# Side-chain swaps in a minibinder against a Streptomyces primase/polymerase domain

A surface that mixes hydrophobic side chains with charged and polar groups poses a chemical problem: a binder must cover the greasy parts while replacing the hydrogen bonds that buried polar atoms once made to water. Here that surface was formed by helices and loops of a Streptomyces DNA primase/polymerase bifunctional N-terminal domain-containing protein.

Target sequence: MDWIPLSGFHLRKAGVQFDAVRIEGETGRCVADLMEELTGGDPGPIVADAAGRRPVYFLVPPRSTSHRPWPEVAVPFNSGPGKVSYVPVPALCGHTWPLSWRCVPSGPDRFVHTPLLNSVVWQLRGTSHSGDG

Starting minibinder, 93 residues: MSLLEQLRALLKERFGDRLPSADINAKGMVLVFEAKLRSGKKRPPDNDGYRRFFVSERKRKDGSPVLTASIDGRTRTVSTAEAAADWIEEVLQ

This is the structural model for those sequences.
């Protein structure tokens, strides 16, 4: 996979080899957990950042985010008219902290399934407060 | 039988071979329908010829079960498998 750096991390332009969806904090991790469960352990490539607002990036097929609605908690990263977006991609090994692969890509054309991710995000957008049940 | 299992049985009865997959796991069910069912022309271009619903089951505060189905940013919460199936048919038109 030529878009994964040999060391450290690299910023990759969205809309070329993939788009991304960013979801911060525990909401993003809950979405990743559910995607892993719904896909039998192979949700596609997911990058986690342990610093700051602790975003999680779901790497999806290119141009798959721009023609569907996302709730406010899910920020699509694509390169549309008047805007270029970049996605941090860490190496598979070595020192990459605070970035890590929550789920490594299983193949060069294997990405997170955008329609399923969208359906999950719409149901989970408020789950951080759902523990009162 | 859970509402998810009731819904799966009902959808298999209504759709037969047009529903090739309806996998249930601990968090919900993914329904995979063939794109031949009439659907909006605004389907994402990354659709592989199928439309996928995610359906979860939970209990309300009074203990009654409910289903929530979602697809393409649309959601619907209903209290019976039949109501869920009716909504899914409507969306597939």
């Amino acid at each position: 996979m030529d878009w994964i750096p040999l060391s450290g991390f690299h910023l990759r332009k969205a809309g070329v080899q993939f788009d991304a969806v960013r979801i911060e904090g525990e909401t993003g991790r809950c979405v990743a957990d559910l995607m892993e469960e719904l896909t039998g352990g192979d949700p596609g490539p997911i990058v986690a950042d342990a610093a700051g607002r602790r975003p999680v990036y779901f790497l999806v097929p290119p141009r798959s985010t721009s023609h569907r609605p996302w709730p406010e908690v899910a920020v699509p990263f694509n390169s549309g008219p008047g805007k270029v977006s970049y996605v941090p991609v860490p190496a598979l090994c070595g020192h990459t902290w605070p970035l890590s692969w929550r789920c490594v890509p299983s193949g060069p054309d294997r990405f997170v399934h955008t329609p399923l991710l969208n359906s999950v995000v719409w149901q989970l957008r408020g789950t951080s407060h759902s523990g009162d049940g | 039988m859970s509402l998810l299992e009731q819904l799966r049985a009902l959808l298999k009865e209504r759709f037969g071979d047009r529903l090739p997959s309806a996998d249930i796991n601990a968090k919900g069910m993914v329904l995979v329908f063939e794109a031949k069912l009439r659907s909006g022309k605004k389907r994402p271009p990354d659709n592989d010829g199928y439309r996928r619903f995610f359906v979860s089951e939970r209990k309300r505060k009074d203990g009654s079960p409910v289903l929530t189905a979602s697809i393409d940013g649309r959601t619907r919460t209903v209290s019976t498998a039949e109501a869920a199936a009716d909504w899914i048919e409507e969306v597939l038109q």

All structures and outcomes were computed; none came from an assay. Each mutant carried one or two swaps in the binder and was compared with its parent, the best design so far.

## 1. p.Arg58Lys

Binder Arg58, on strand 3, had no steady target contact. Swapping it for lysine was a large predicted loss for binding. The mutant could not be placed reliably on the target, and the contacts did not explain why.

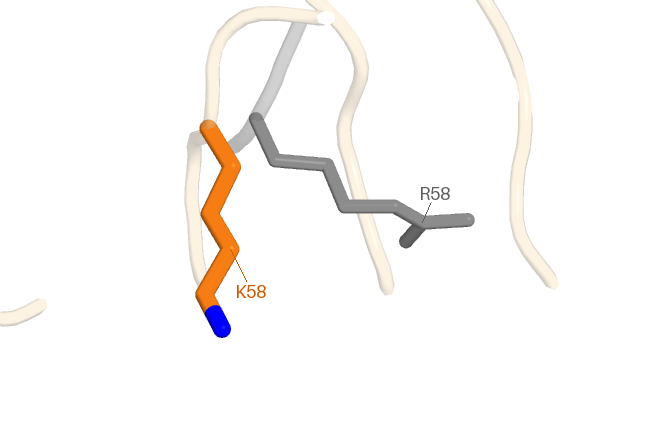
Binder p.Arg58Lys, old side chain gray and new orange; target residues, blue in other close-ups, are too distant to appear. The close-ups each come from a single predicted structure, whose polar contacts are dashed; a bond that most other predictions lack is treated as absent in the text.

## 2. p.Asp46His + p.Asp72Gln

In the binder's loops, Asp46 touched target Ser64 and Pro115 and formed a salt bridge with target Arg68, while Asp72 grazed target Pro69, Asn118 and Ser119. The predicted effect on affinity was strongly detrimental. No dependable complex emerged. Removing two negative charges may have been costly, but neither swap was isolated.

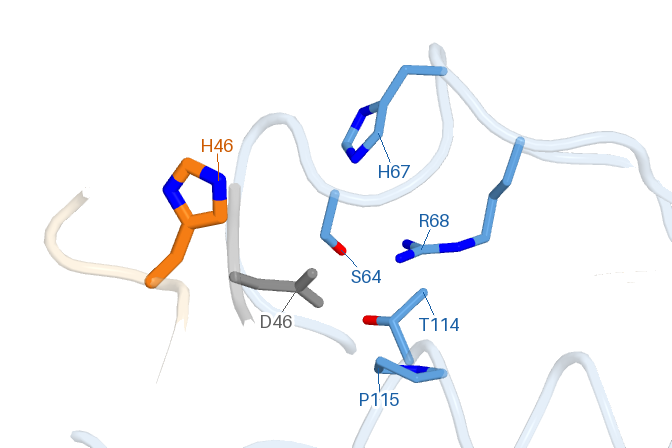
Binder p.Asp46His overlaid on the earlier pose, near target Ser64, Arg68 and Pro115.

## 3. p.Ser70Thr

Binder Ser70, on strand 4, lay against target Ser119 and Gln123 and hydrogen-bonded to both. With threonine in place, the binder was predicted to bind much better, and this became the best design so far.

Thr70 still hydrogen-bonded to both residues and now rested against target Trp122. Nearby, binder Phe53 met target Pro115, and binder Arg52 gained a backbone-to-backbone hydrogen bond with target Leu116 and switched to a backbone bond with target His113. Binder Asp46 lost contact with target Ser64. Threonine retains a hydroxyl, adds a methyl group and favors strands, so it probably improved both packing and backbone alignment.

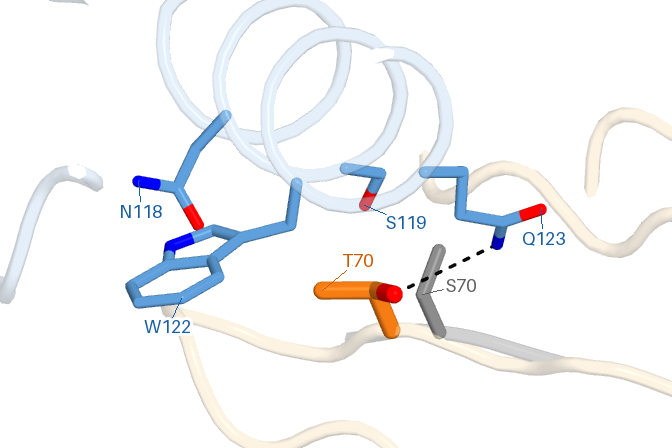
Binder p.Ser70Thr with target Asn118, Ser119, Trp122 and Gln123.

## 4. p.Asn47Thr + p.Phe53Leu

Binder loop residue Asn47 had no steady partner on the target, whereas Phe53, on strand 3, rested on target Pro115. Here the swaps sharply lowered predicted binding. The pose was uncertain. Aromatic rings stack well on proline, which leucine may not have matched, although either swap could have been responsible.

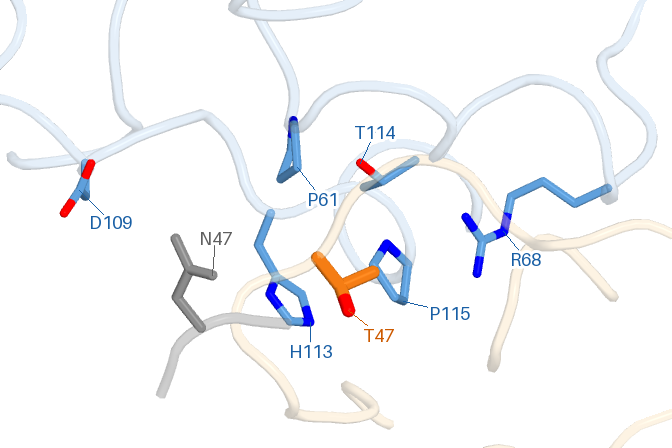
Binder p.Asn47Thr overlaid on the earlier pose, near target Pro61, Arg68, His113 and Pro115.

## 5. p.Arg43Phe + p.Arg52Tyr

Binder Arg43, in a loop, made no lasting target contact; Arg52, on strand 3, lay against target His113 and made backbone hydrogen bonds to it and target Leu116. The pair was a large loss for modelled binding. No reliable pose resulted. Rigid rings may have substituted poorly for flexible cations at either position.

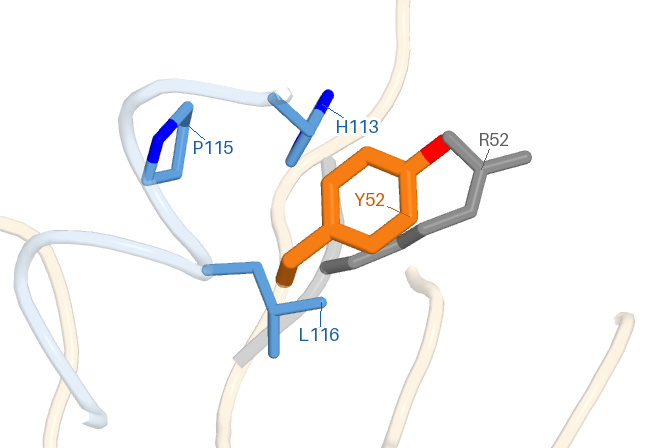
Binder p.Arg52Tyr overlaid on the earlier pose, near target His113, Pro115 and Leu116.

## 6. p.Phe53Ile + p.Ser56Leu

On binder strand 3, Phe53 touched target Pro115 and Ser56 hydrogen-bonded to target Gln123. The expected effect on affinity was detrimental. In an altered pose, Ile53 only brushed target Ser119 and Gln123, and Leu56 met target Leu38. That hydrophobic contact apparently did not make up for losing the ring and the hydroxyl.

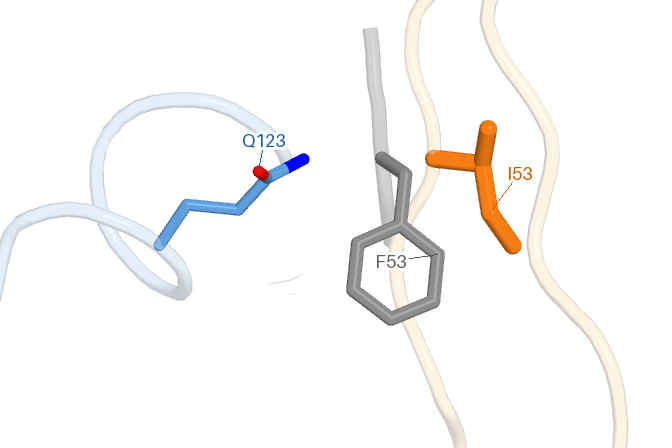
Binder p.Phe53Ile near target Gln123, with the old binder overlaid on the new pose.

## 7. p.Arg51Tyr

Binder Arg51, on strand 3, sat near another positive charge, target Arg68. With tyrosine there, the binder was predicted to bind much worse. It changed pose, and Tyr51 found no steady target contact. Relieving the apparent repulsion brought no net benefit, for reasons the contacts left unclear.

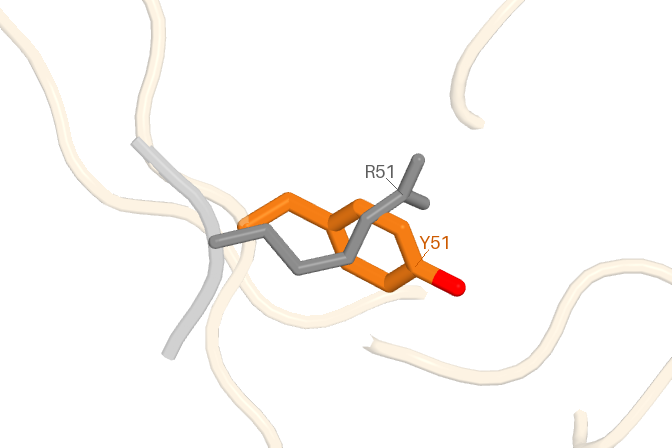
Binder p.Arg51Tyr, with the old binder overlaid on the new pose and no target residue close enough to draw.

## 8. p.Arg43Ile + p.Gly73Thr

Of these binder loop residues, Arg43 lacked a steady target contact and Gly73 made a backbone hydrogen bond to target Asn118. Here the swaps greatly lowered computed binding. No convincing complex formed. The loop may have needed glycine's small size or flexibility, though this pair could not establish that.

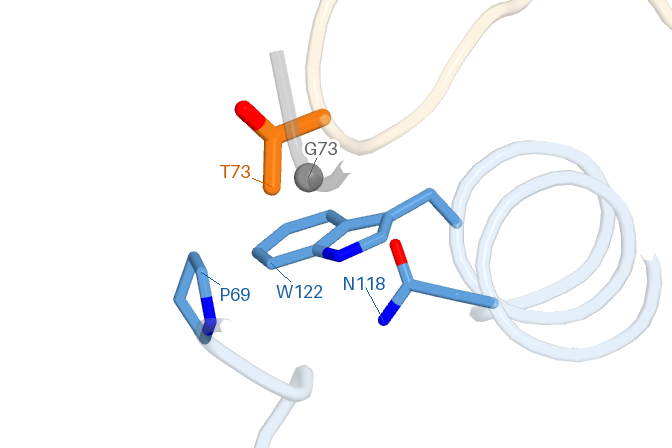
Binder p.Gly73Thr with target Pro69, Asn118 and Trp122.

## 9. p.Gly73Trp

Binder Gly73, the backbone partner of target Asn118, was next replaced alone. Tryptophan was a large predicted loss for binding. The binder moved, bringing Trp73 against target Thr127, which suggested that the original arrangement could not accommodate the side chain.

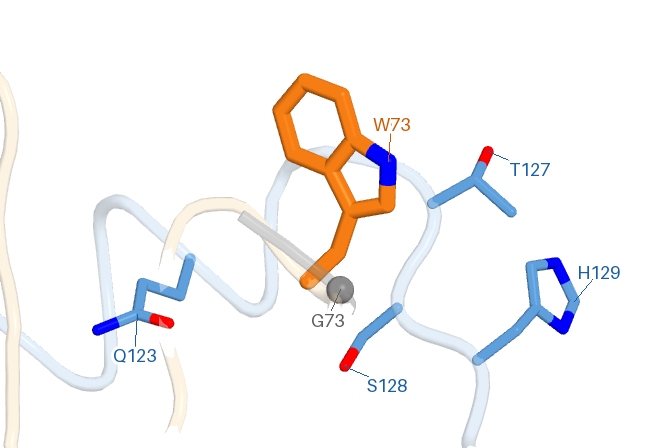
Binder p.Gly73Trp near target Gln123, Thr127 and His129, with the old binder overlaid on the new pose.

## 10. p.Gly73Tyr

The same binder glycine, bonded to target Asn118, became tyrosine. The modelled effect on affinity was strongly detrimental. In a different pose, Tyr73 merely grazed target Gln123 and Thr127. A smaller, more polar aromatic group apparently did not fit either.

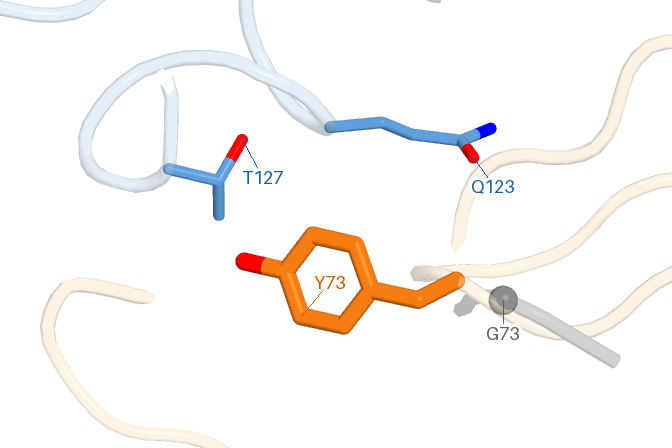
Binder p.Gly73Tyr near target Gln123 and Thr127, with the old binder overlaid on the new pose.

## 11. p.Phe53Met

Binder Phe53 lay on target Pro115. With methionine in its place, the binder was expected to bind much worse. Its position on the target was unresolved. This lone swap suggested that hydrophobicity was insufficient and that the flat ring's shape mattered.

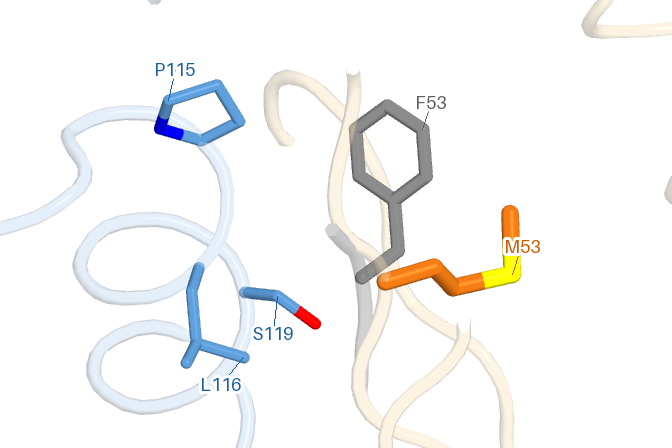
Binder p.Phe53Met with target Pro115, Leu116 and Ser119.

## 12. p.Arg38Lys + p.Asp46Asn

In the binder's loops, Arg38 had no steady target contact and Asp46 touched target Pro115. Here the swaps raised predicted binding, and both were carried forward alongside Thr70.

Lys38 remained unengaged, Asn46 brushed target His113, and binder Phe54 gained contact with target Ser119. A neutral amide of aspartate's size may have suited the loop, but the contacts explained little, and neither swap could be credited alone.

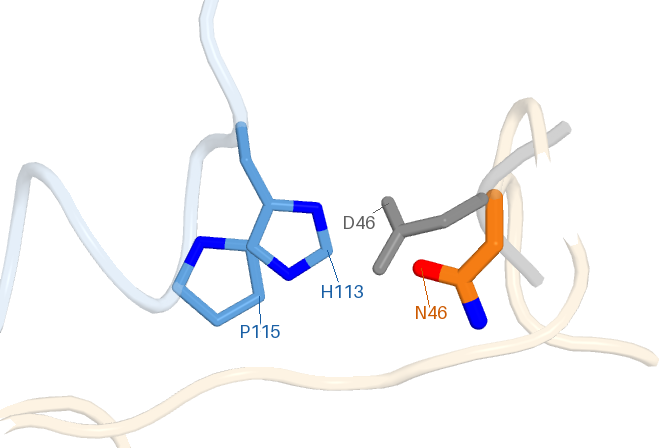
Binder p.Asp46Asn with target His113 and Pro115.

## 13. p.Arg52Lys + p.Phe53Trp

Binder Arg52 engaged target His113 and Leu116, while binder Phe53 covered target Pro115. The pair was a large loss for computed binding. Lys52 touched both partners and kept the backbone bond to target Leu116, but lost that to target His113. Trp53 left the proline, only skimming target Leu116 and Ser119. Binder Phe54 lost target Ser119, and binder Asp72 lost a salt bridge to target Arg68. The indole may have been too bulky, though lysine could also have contributed.

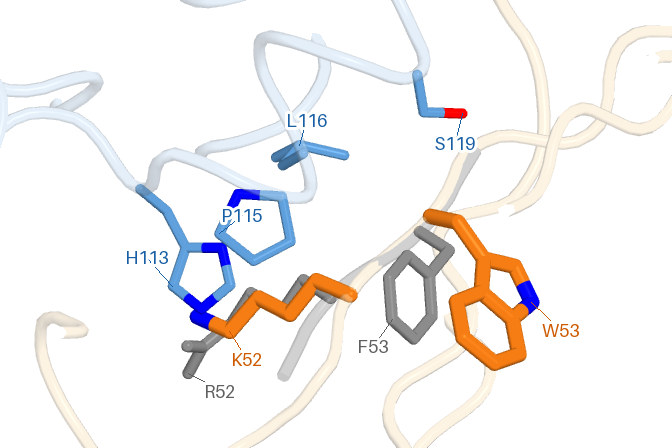
Binder p.Arg52Lys + p.Phe53Trp with target His113, Pro115, Leu116 and Ser119.

## 14. p.Gly73Trp

This swap recurred in the updated binder, where Gly73 still hydrogen-bonded to target Asn118. Its predicted effect on affinity was strongly detrimental. Trp73 again met target Thr127 in a changed pose, implying that the constraint on this loop persisted.

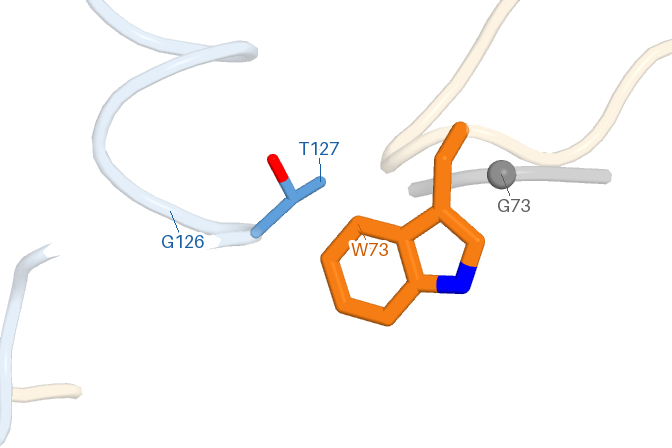
Binder p.Gly73Trp near target Gly126 and Thr127, with the old binder overlaid on the new pose.

## 15. p.Phe53Tyr

This swap added a hydroxyl to the binder ring resting on target Pro115. With it in place, the binder was predicted to bind better and became the best design so far.

Tyr53 kept the proline contact, while binder Phe54 lost target Ser119. The six-membered ring probably preserved the fit. No hydrogen bond from the hydroxyl to the target appeared, so Tyr53's own contacts did not explain the gain.

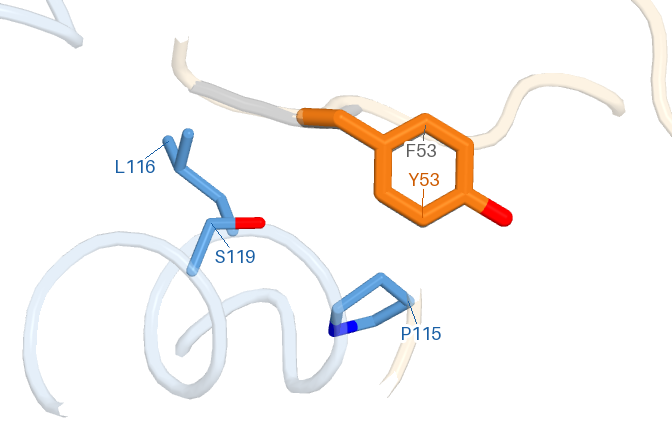
Binder p.Phe53Tyr with target Pro115, Leu116 and Ser119.

## 16. p.Pro45His + p.Arg52Leu

Binder loop residue Pro45 lightly touched target Pro61 and Asp109; binder Arg52 lay against target His113 and Leu116, with backbone bonds to both. Here the swaps sharply lowered expected binding. No trustworthy pose emerged. Losing either proline's rigidity or arginine's reach and charge could have been responsible.

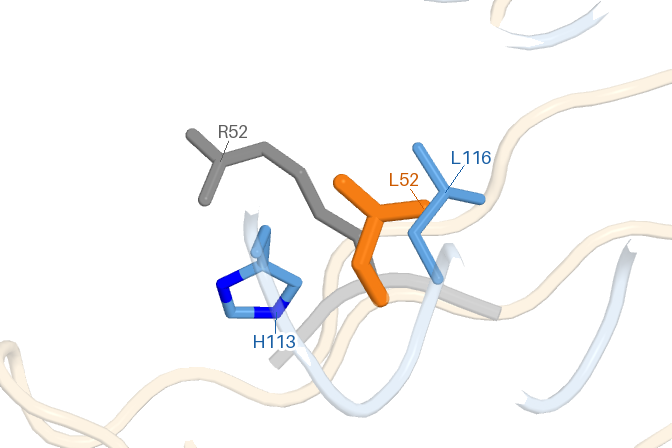
Binder p.Arg52Leu overlaid on the earlier pose, near target His113 and Leu116.

## 17. p.Ser56Gln + p.Gly73Phe

Binder Ser56 and Gly73 hydrogen-bonded to target Gln123 and Asn118, respectively. Enlarging both was a large predicted loss for binding. The complex was poorly defined. Earlier single swaps made position 73 a likely cause, leaving glutamine's effect unknown.

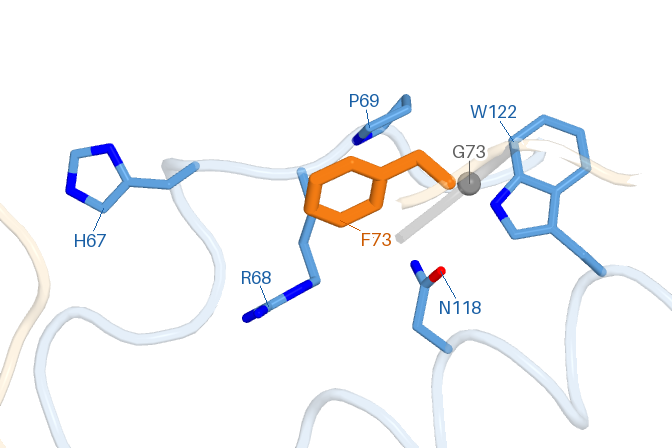
Binder p.Gly73Phe overlaid on the earlier pose, near target Pro69, Asn118 and Trp122.

## 18. p.Lys27Val

Binder loop residue Lys27 rested against Leu34 and Glu37 on a target helix. The computed effect of valine on affinity was strongly detrimental. The binder could not be placed with confidence. Short, branched valine probably lacked the reach to span these residues, and it offered no positive charge near the glutamate.

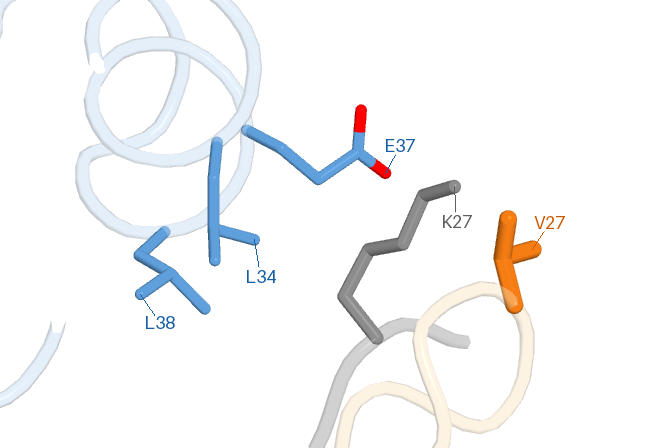
Binder p.Lys27Val overlaid on the earlier pose, near target Leu34, Glu37 and Leu38.

## 19. p.Asn46Leu + p.Gly73Val

Binder Asn46 by now touched target Pro61, Arg110 and Phe111, hydrogen-bonding to that arginine and the phenylalanine's backbone; binder Gly73 still bonded to target Asn118. With both swaps, the binder was predicted to bind much worse. No reliable complex resulted. Leucine cannot reproduce the amide's hydrogen bonds, but replacing the glycine might alone have sufficed.

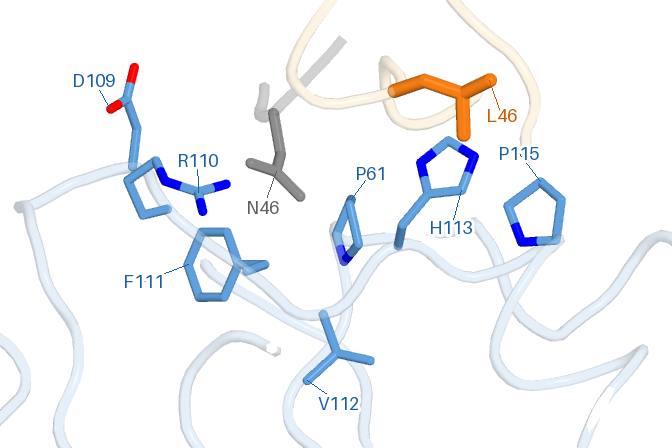
Binder p.Asn46Leu overlaid on the earlier pose, near target Pro61, Arg110 and Phe111.

## The best design and what the target favored

The best design overall was mutant 15, carrying p.Arg38Lys + p.Asp46Asn + p.Phe53Tyr + p.Ser70Thr. Its interface was modelled with confidence, and its predicted binding was far better than that of the starting design.

Final sequence: MSLLEQLRALLKERFGDRLPSADINAKGMVLVFEAKLKSGKKRPPNNDGYRRYFVSERKRKDGSPVLTATIDGRTRTVSTAEAAADWIEEVLQ

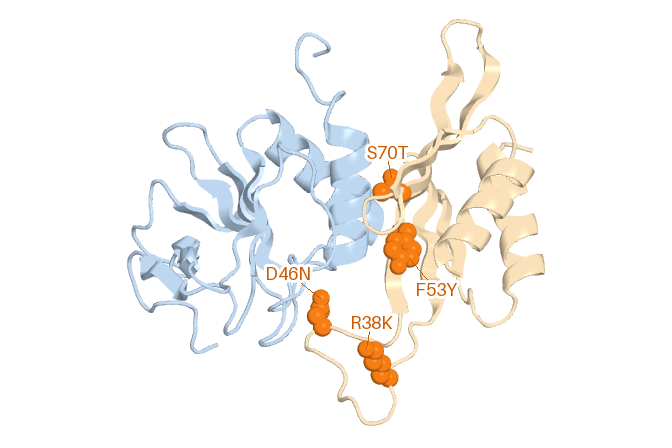
The final complex, target pale blue and binder pale orange, with side chains that differ from the start as orange spheres.

The predictions favored a binder that laid strands 3 and 4 against the target helix spanning Pro115 to Gln123. The clearest binder preferences were threonine at 70, combining hydrogen bonds with packing on target Trp122; tyrosine, or less favorably phenylalanine, at 53 on target Pro115; glycine at 73 beside target Asn118; and long, cationic lysine at 27 beside target Leu34 and Glu37.

Binder Arg52, with its backbone bonds, and the small polar residues Asn46, Ser56 and Asp72 also carried the interface, although they were changed only in paired swaps. Binder Val30 and Phe54 covered target Leu34, Leu38, Leu116 and Val120, and binder Thr68 bonded to target Gln123, but none was varied.

The predictions argued against bulky or branched residues at binder position 73, non-aromatic or oversized ones at 53, and valine at 27. They also favored keeping binder Arg51 and Arg58, even though neither made an evidently helpful target contact.